Client: The target is a B30.2/SPRY domain-containing protein from Characiphysae.

Target sequence: MSRLWTVGRNWTPVTLDPNTAHPKLHLSDDLTAVEKRDQISSVPDNPERFDKSWCVLGSEGFNSGTHCWDVQVGDSDYWILGLIPESVTRKGYSFWNLVWSLGYSKSRDKYWIRCPGQSVLFLTPKEKLQRVRVQLDWDRGKLTFTDLLTNTHLHTITHTFTERLLPLFWIKSDYPLRILPC

Starting minibinder: MKKEELPKEVENLIYLLPLVGYDEFDEELSKFGFSDEEKIELLKEILEETEDEYDKEYIEDAIEYFEKKIKQ

Structure prediction before any mutation:
Amino acid sequence: MSRLWTVGRNWTPVTLDPNTAHPKLHLSDDLTAVEKRDQISSVPDNPERFDKSWCVLGSEGFNSGTHCWDVQVGDSDYWILGLIPESVTRKGYSFWNLVWSLGYSKSRDKYWIRCPGQSVLFLTPKEKLQRVRVQLDWDRGKLTFTDLLTNTHLHTITHTFTERLLPLFWIKSDYPLRILPC
Amino acid sequence: MKKEELPKEVENLIYLLPLVGYDEFDEELSKFGFSDEEKIELLKEILEETEDEYDKEYIEDAIEYFEKKIKQ
Repeated sequence: MSRLWTVGRNWTPVTLDPNTAHPKLHLSDDLTAVEKRDQISSVPDNPERFDKSWCVLGSEGFNSGTHCWDVQVGDSDYWILGLIPESVTRKGYSFWNLVWSLGYSKSRDKYWIRCPGQSVLFLTPKEKLQRVRVQLDWDRGKLTFTDLLTNTHLHTITHTFTERLLPLFWIKSDYPLRILPC
Repeated sequence: MKKEELPKEVENLIYLLPLVGYDEFDEELSKFGFSDEEKIELLKEILEETEDEYDKEYIEDAIEYFEKKIKQ
């Protein structure tokens, strides 16, 4: 109680929505970590679930204000952290051209930024990323990625958002992505 | 067409597979004059060098997408 009053904000931590997770993904019991597993989960093929891409979404979408989540990417070799409009289909692969994101592949030895309608931007962080801060200022149209290990700015995407956005996580690694406590 | 001789923009899309929608792949390659048959040929060349099962499934689905498009 006092911490919420002291901060002066009704901020809910980002958690993962198991109803959206691709069947290959396993979520921790507290819904803060995701990893790929060899066994496909027995889950329904509901409309809100990804069927091809190994994605999961945050449980709360945003259409105003400032939001932040910190993600431990650790030893994960292939991951995406981003935002997707609530309205976009989650079936197939076509949604990828409507995602704002930071990605990494060890095998390609590349970090990159994707924005709808724009060419890919490759980044060269000083060191391998371990913890990434994702900050959304929906009202000002700013999506900022920060390297928490070195406390340095990675990139800011500027865009006038018009829809509710959901945090998006994609992983192709046995090592988990983990949303860190506030 | 061999991927070593590709426009940089197309080369970049190939680096991003399987994280590219088929409609984006179609549109971008068309800007550089690729026919649907040439898109399929490129995808088959990439598939032949691909060992990862996730990437293979993506590429096989992409080939099927363009093959259906040609038949329409």

Consultant: All structures and outcomes here are computed, with designs judged at their predicted interface rather than measured.

Client: What happens to the binder with methionine in place of Leu16, alanine in place of Leu17 and aspartate in place of Pro18?

Consultant: That candidate is predicted to be severely damaging, with no reliable pose. In the starting design, Leu16 rests against the target's Trp112, Arg114 and Val120, and Leu17's backbone hydrogen-bonds to its Arg108. The edits may unsettle this helix end and loop, so the starting design remains the template.

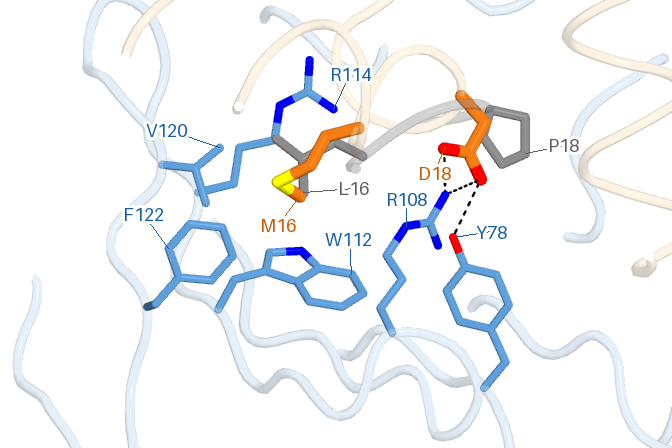
Methionine 16 and aspartate 18 near target Tyr78, Trp112 and Arg114, with old side chains gray, new ones orange and target residues blue. These views use one predicted model apiece and draw its polar contacts as dashes; a bond that most other predictions lack is treated as absent in the text.

Client: And leucine in place of Tyr15, with isoleucine in place of Leu17?

Consultant: The pair is predicted to be advantageous and becomes the template. Both positions keep their backbone hydrogen bonds to the target's Arg108, while Leu15 adds packing against that arginine and Phe122. The binder's Asp55 also gains a salt bridge to the same arginine. Leucine may fit snugly here, though neither edit is isolated.

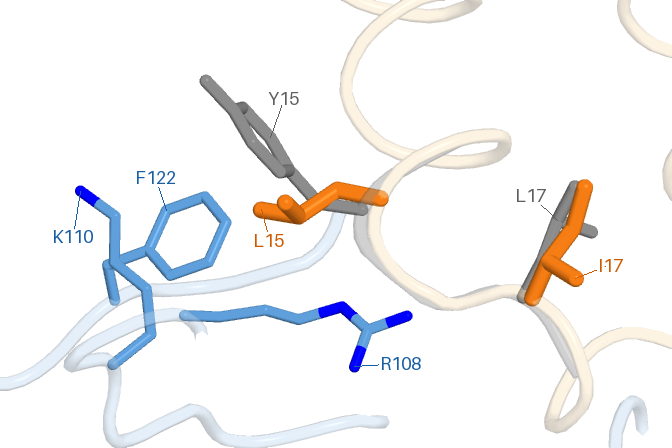
Leucine 15 and isoleucine 17 beside target Arg108, Lys110 and Phe122.

Client: What about glutamine in place of Pro18, methionine in place of Leu19 and phenylalanine in place of Tyr58?

Consultant: Together they are predicted to be highly damaging, leaving no trustworthy pose. The template's Leu19 nestles among the target's Tyr78, Ile80, Trp96 and Trp170, and its Tyr58 meets target Tyr93. Pro18 makes little contact, but its rigid ring may shape the loop.

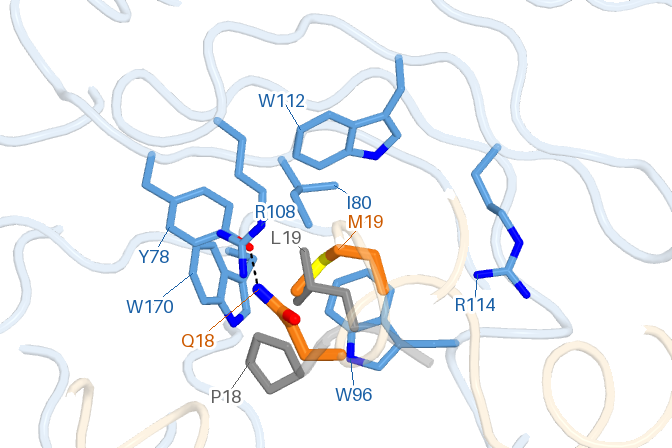
Glutamine 18 and methionine 19 near target Tyr78, Ile80, Trp96 and Trp170.

Client: Aspartate in place of Leu15, asparagine in place of Asp36 and aspartate in place of Glu38?

Consultant: These are predicted to be very damaging. Binder positions 36 and 38 make no lasting contact. Asp15 gains a salt bridge to the target's Lys110 but gives up leucine's packing on Arg108 and Phe122, suggesting that a charge pair cannot replace that nonpolar cover.

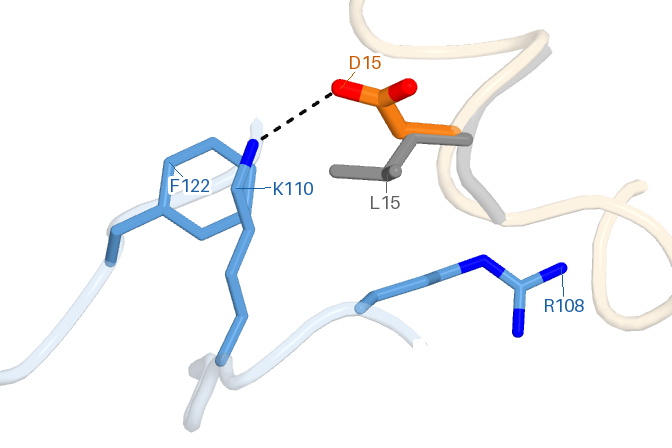
Aspartate 15 beside target Arg108, Lys110 and Phe122.

Client: How about serine in place of Glu24 and asparagine in place of Asp52?

Consultant: The combination is predicted to be severely damaging, and no dependable pose emerges. In the template, Glu24 forms a salt bridge with the target's Arg114, and Asp52 with its Lys172. Neutral side chains can supply neither, a plausible cause.

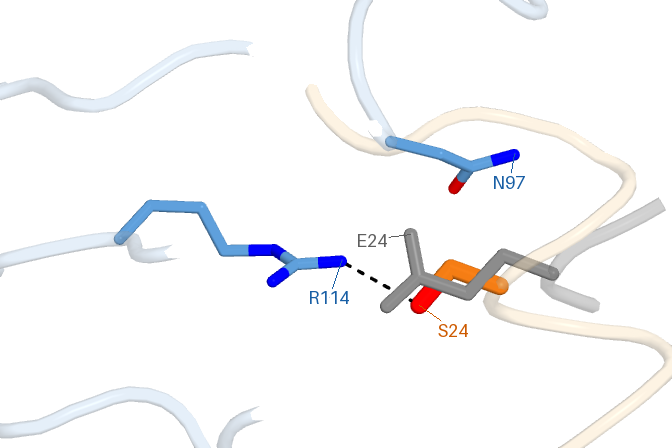
Serine 24 near target Asn97 and Arg114.

Client: Asparagine in place of Leu19, leucine in place of Asp36 and phenylalanine in place of Tyr65?

Consultant: This set is predicted to be advantageous, making it the new template. Asn19 loses leucine's contact with the target's Tyr78 but keeps Ile80, Trp96, Trp170 and the backbone bond to Arg114. The other two edits lie off the interface, so the contacts don't explain the gain.

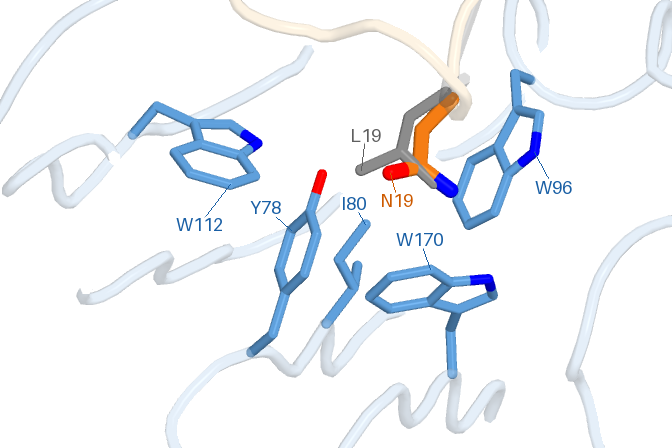
Asparagine 19 among target Tyr78, Ile80, Trp96 and Trp170.

Client: What of alanine in place of Ile17 and proline in place of Asn19?

Consultant: The result is predicted to be strongly damaging. Position 17 loses its backbone bonds to the target's Tyr78 and Arg108. Pro19 retains only target Ile80, dropping both tryptophans and the Arg114 bond. Proline restricts the backbone and may bend the loop out of register.

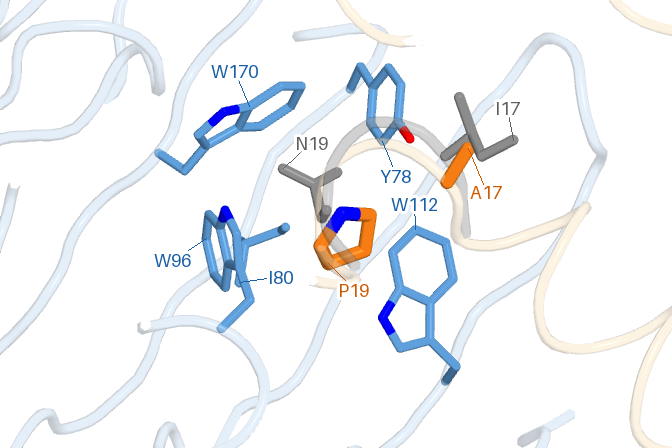
Alanine 17 and proline 19 near target Tyr78, Ile80 and Trp96.

Client: Phenylalanine in place of Tyr22, and leucine in place of Ala62?

Consultant: They are predicted to be advantageous, and the template takes both. Phe22 lies against the target's Tyr93 as tyrosine did, so the hydroxyl seems dispensable. Leu62 makes no steady target contact but might firm up the binder's fold. Binder Leu15 gains packing on target Lys110, and binder Asp61 on Tyr93, though some polar links go, including Asn19's to target Arg114.

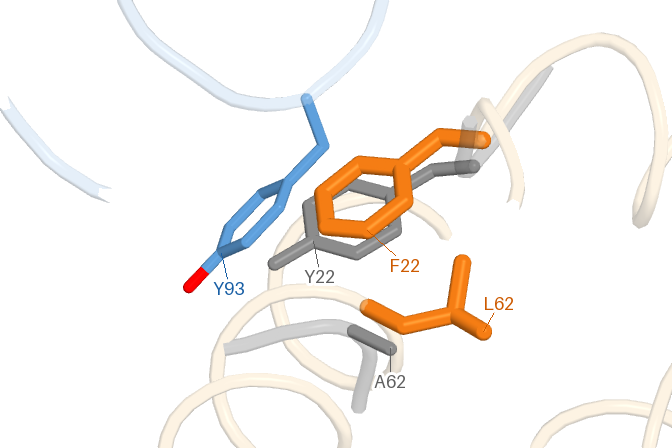
Phenylalanine 22 and leucine 62, shown with target Tyr93.

Client: Suppose tyrosine returns in place of Leu15, with glutamine in place of Val20?

Consultant: That is predicted to be damaging. Tyr15 keeps leucine's contacts, and Gln20 hydrogen-bonds to the target's Asn97 and Arg114, which valine did not. However, the binder's Glu24 loses its salt bridge to that arginine, so glutamine may be displacing a better partner.

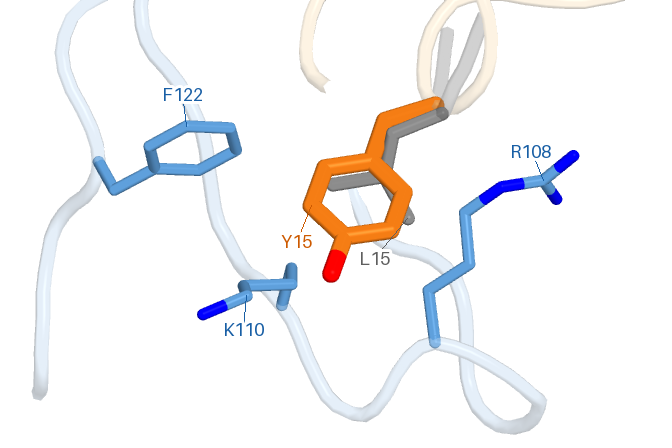
Tyrosine 15 beside target Arg108, Lys110 and Phe122.

Client: Serine in place of Leu16, and asparagine in place of Asp61?

Consultant: This pair is predicted to be damaging. Ser16 still touches the target's Trp112 and Val120 but no longer reaches Arg114. Asn61 stays against target Tyr93 while losing the salt bridge to Lys52. Less nonpolar surface and less charge could both contribute.

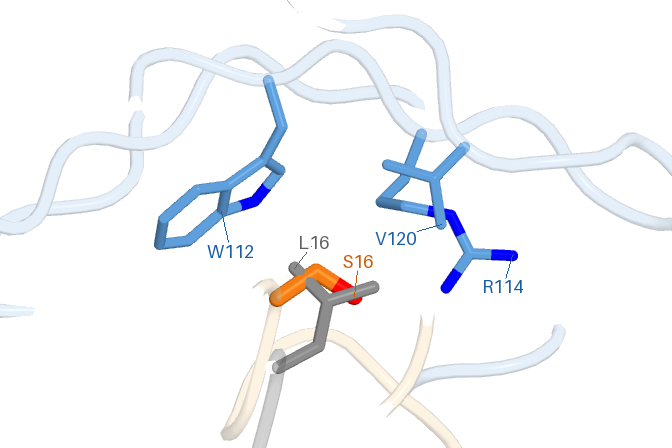
Serine 16 facing target Trp112, Arg114 and Val120.

Client: Asparagine in place of Glu24, with arginine in place of Tyr54?

Consultant: The candidate is predicted to be damaging. Asn24 contacts the target's Asn97 instead of pairing with Arg114. Binder Tyr54 packed against target Trp54, Trp170 and Lys172. Arginine keeps the first and hydrogen-bonds to target Tyr93 and Lys52's backbone, but it loses the other two and brings positive charge near lysines.

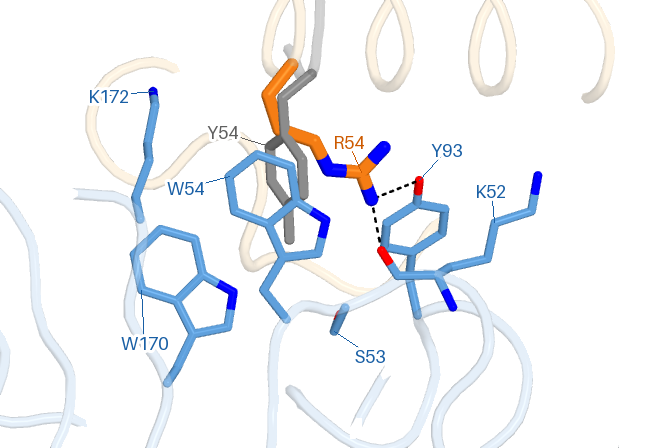
Arginine 54 among target Lys52, Trp54, Tyr93, Trp170 and Lys172.

Client: Tryptophan in place of Glu24 and phenylalanine in place of Asp61?

Consultant: These aromatics are predicted to be damaging. They rest on the target's Asn97 and Lys52 respectively, but the salt bridges to its Arg114 and Lys52 vanish, including the one from binder Glu57. Bulk appears a poor substitute for charge here.

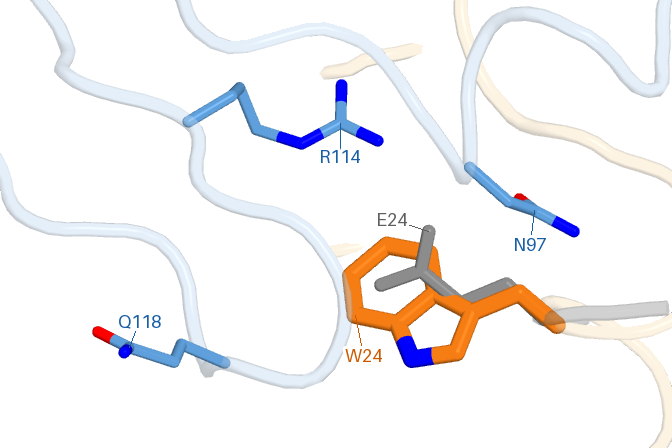
Tryptophan 24 near target Asn97, Arg114 and Gln118.

Client: And tyrosine in place of Asn19, with tryptophan in place of Asp52?

Consultant: That combination is predicted to be severely damaging. Tyr19 adds contacts with the target's Trp112 and Arg114, yet binder Leu15 loses target Lys110 and Phe122, perhaps because the larger ring displaces the loop. Trp52 merely leans on target Lys172, where aspartate made a salt bridge.

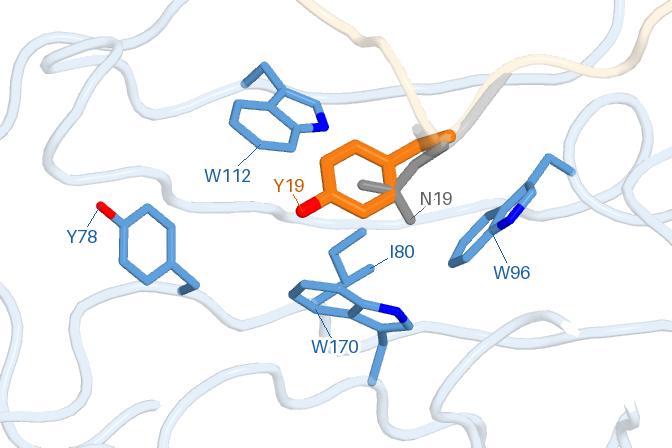
Tyrosine 19 among target Ile80, Trp96, Trp112 and Trp170.

Client: Isoleucine in place of Val20, and methionine in place of Phe22?

Consultant: The pair is predicted to be tolerated, essentially a tie, so the template stays. Ile20, like valine, only grazes the target, and Met22 takes over the packing on its Tyr93. That contact apparently needs no aromatic ring.

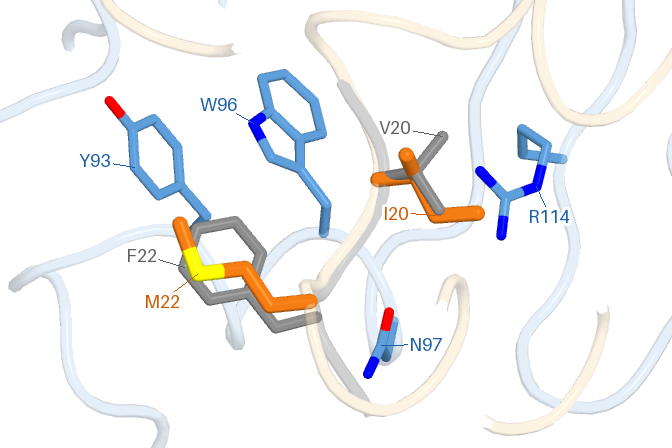
Isoleucine 20 and methionine 22 near target Tyr93, Trp96 and Arg114.

Client: Valine in place of Ile17, and phenylalanine in place of Tyr54?

Consultant: Though conservative, the pair is predicted to be damaging. Val17 keeps both backbone bonds. Phe54 packs on the target's Lys52 and Trp54, but loses the hydrogen bonds to its Trp54 and Trp170 and the packing on Trp170 and Lys172. Tyrosine's hydroxyl probably helps seat the ring.

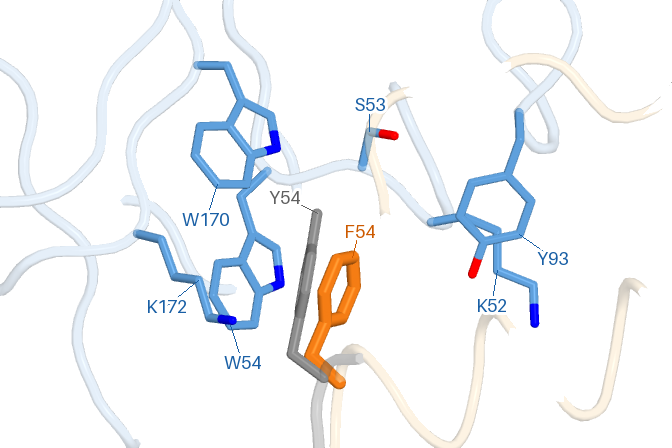
Phenylalanine 54 near target Lys52, Trp54, Trp170 and Lys172.

Client: Methionine in place of Asn12, glutamine in place of Leu16 and tyrosine in place of Glu57?

Consultant: The trio is predicted to be highly damaging, with no credible pose. The template's Asn12 and Leu16 together cover the target's Val120, Phe122 and Trp112, while its Glu57 pairs with target Lys52. Disturbing both regions may be too much.

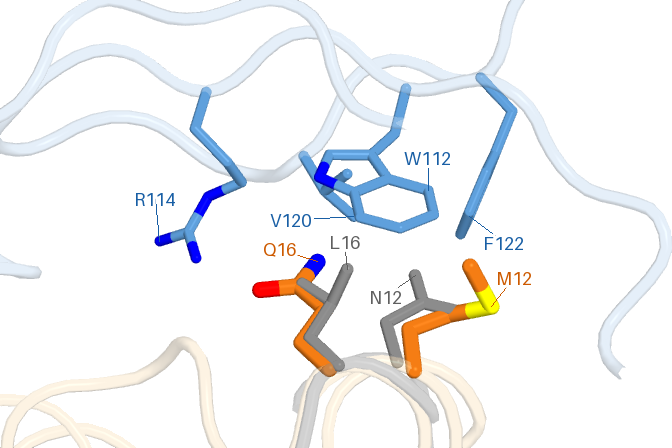
Methionine 12 and glutamine 16, overlaid on the template's pose, near target Trp112, Val120 and Phe122.

Client: Leucine in place of Phe22, lysine in place of Tyr54 and leucine in place of Glu57?

Consultant: These are predicted to be severely damaging, and the binder shifts position. Leu22 hardly reaches the target's Tyr93, while Lys54 and Leu57 hold no steady contacts. Losing a ring and an acid while adding positive charge probably suits this lysine-flanked patch badly.

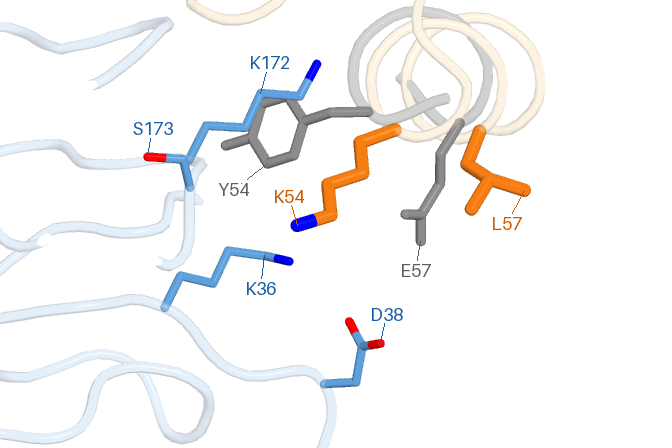
Lysine 54 and leucine 57, with the template overlaid on the new pose, near target Lys36, Asp38, Lys172 and Ser173.

Client: Methionine in place of Asp52, and phenylalanine in place of Tyr58?

Consultant: This candidate is predicted to be very damaging. Phe58 preserves the packing on the target's Tyr93, whereas Met52 trades the salt bridge to its Lys172 for simple contact. The lost charge is the likelier cause, although binder Asp55 picks up that lysine.

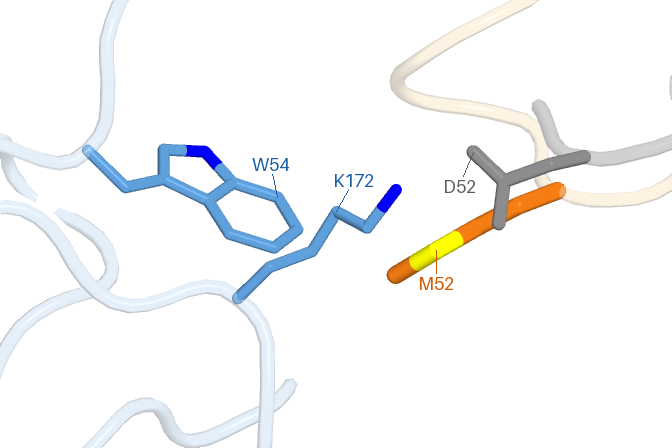
Methionine 52 beside target Trp54 and Lys172.

Client: Which design comes out best?

Consultant: The template carrying Leu15, Ile17, Asn19, Phe22, Leu36, Leu62 and Phe65. It is predicted to be far better than the start, with a confidently modelled interface.

Its sequence: MKKEELPKEVENLILLIPNVGFDEFDEELSKFGFSLEEKIELLKEILEETEDEYDKEYIEDLIEFFEKKIKQ

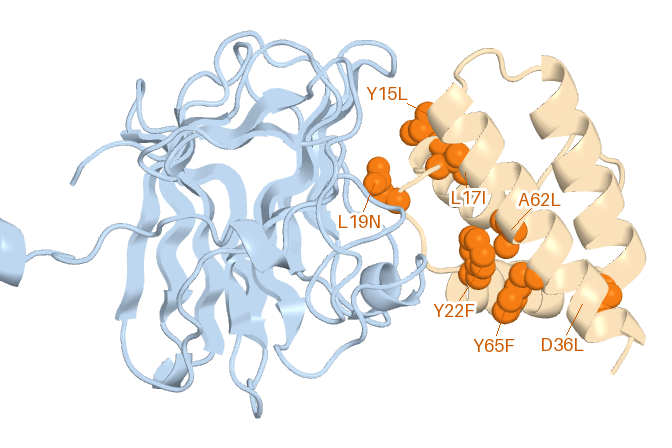
The final complex, with the target pale blue, the binder pale orange and side chains that differ from the start as orange spheres.

Client: So what does this target want from a binder?

Consultant: Every candidate combines edits, so individual preferences are inferences. The predictions favor leucines at binder positions 15 and 16, covering the target's Phe122, Trp112 and Val120. They favor a loop that keeps Pro18, offers Ile17's backbone to target Tyr78 and Arg108, and sets a modest side chain such as Asn19 against target Ile80, Trp96 and Trp170. Binder position 22 suits phenylalanine or methionine against target Tyr93, and position 54 suits tyrosine, which both packs and hydrogen-bonds at target Trp54 and Trp170.

Around these, the predictions favor binder acids facing target bases: Glu24 with Arg114, Asp52 with Lys172, Asp55 with Arg108, and Glu57 and Asp61 with Lys52. They argue against neutralizing those acids, and against charge at binder positions 15 or 54, a polar residue at 16, or proline or a bulky ring at 19.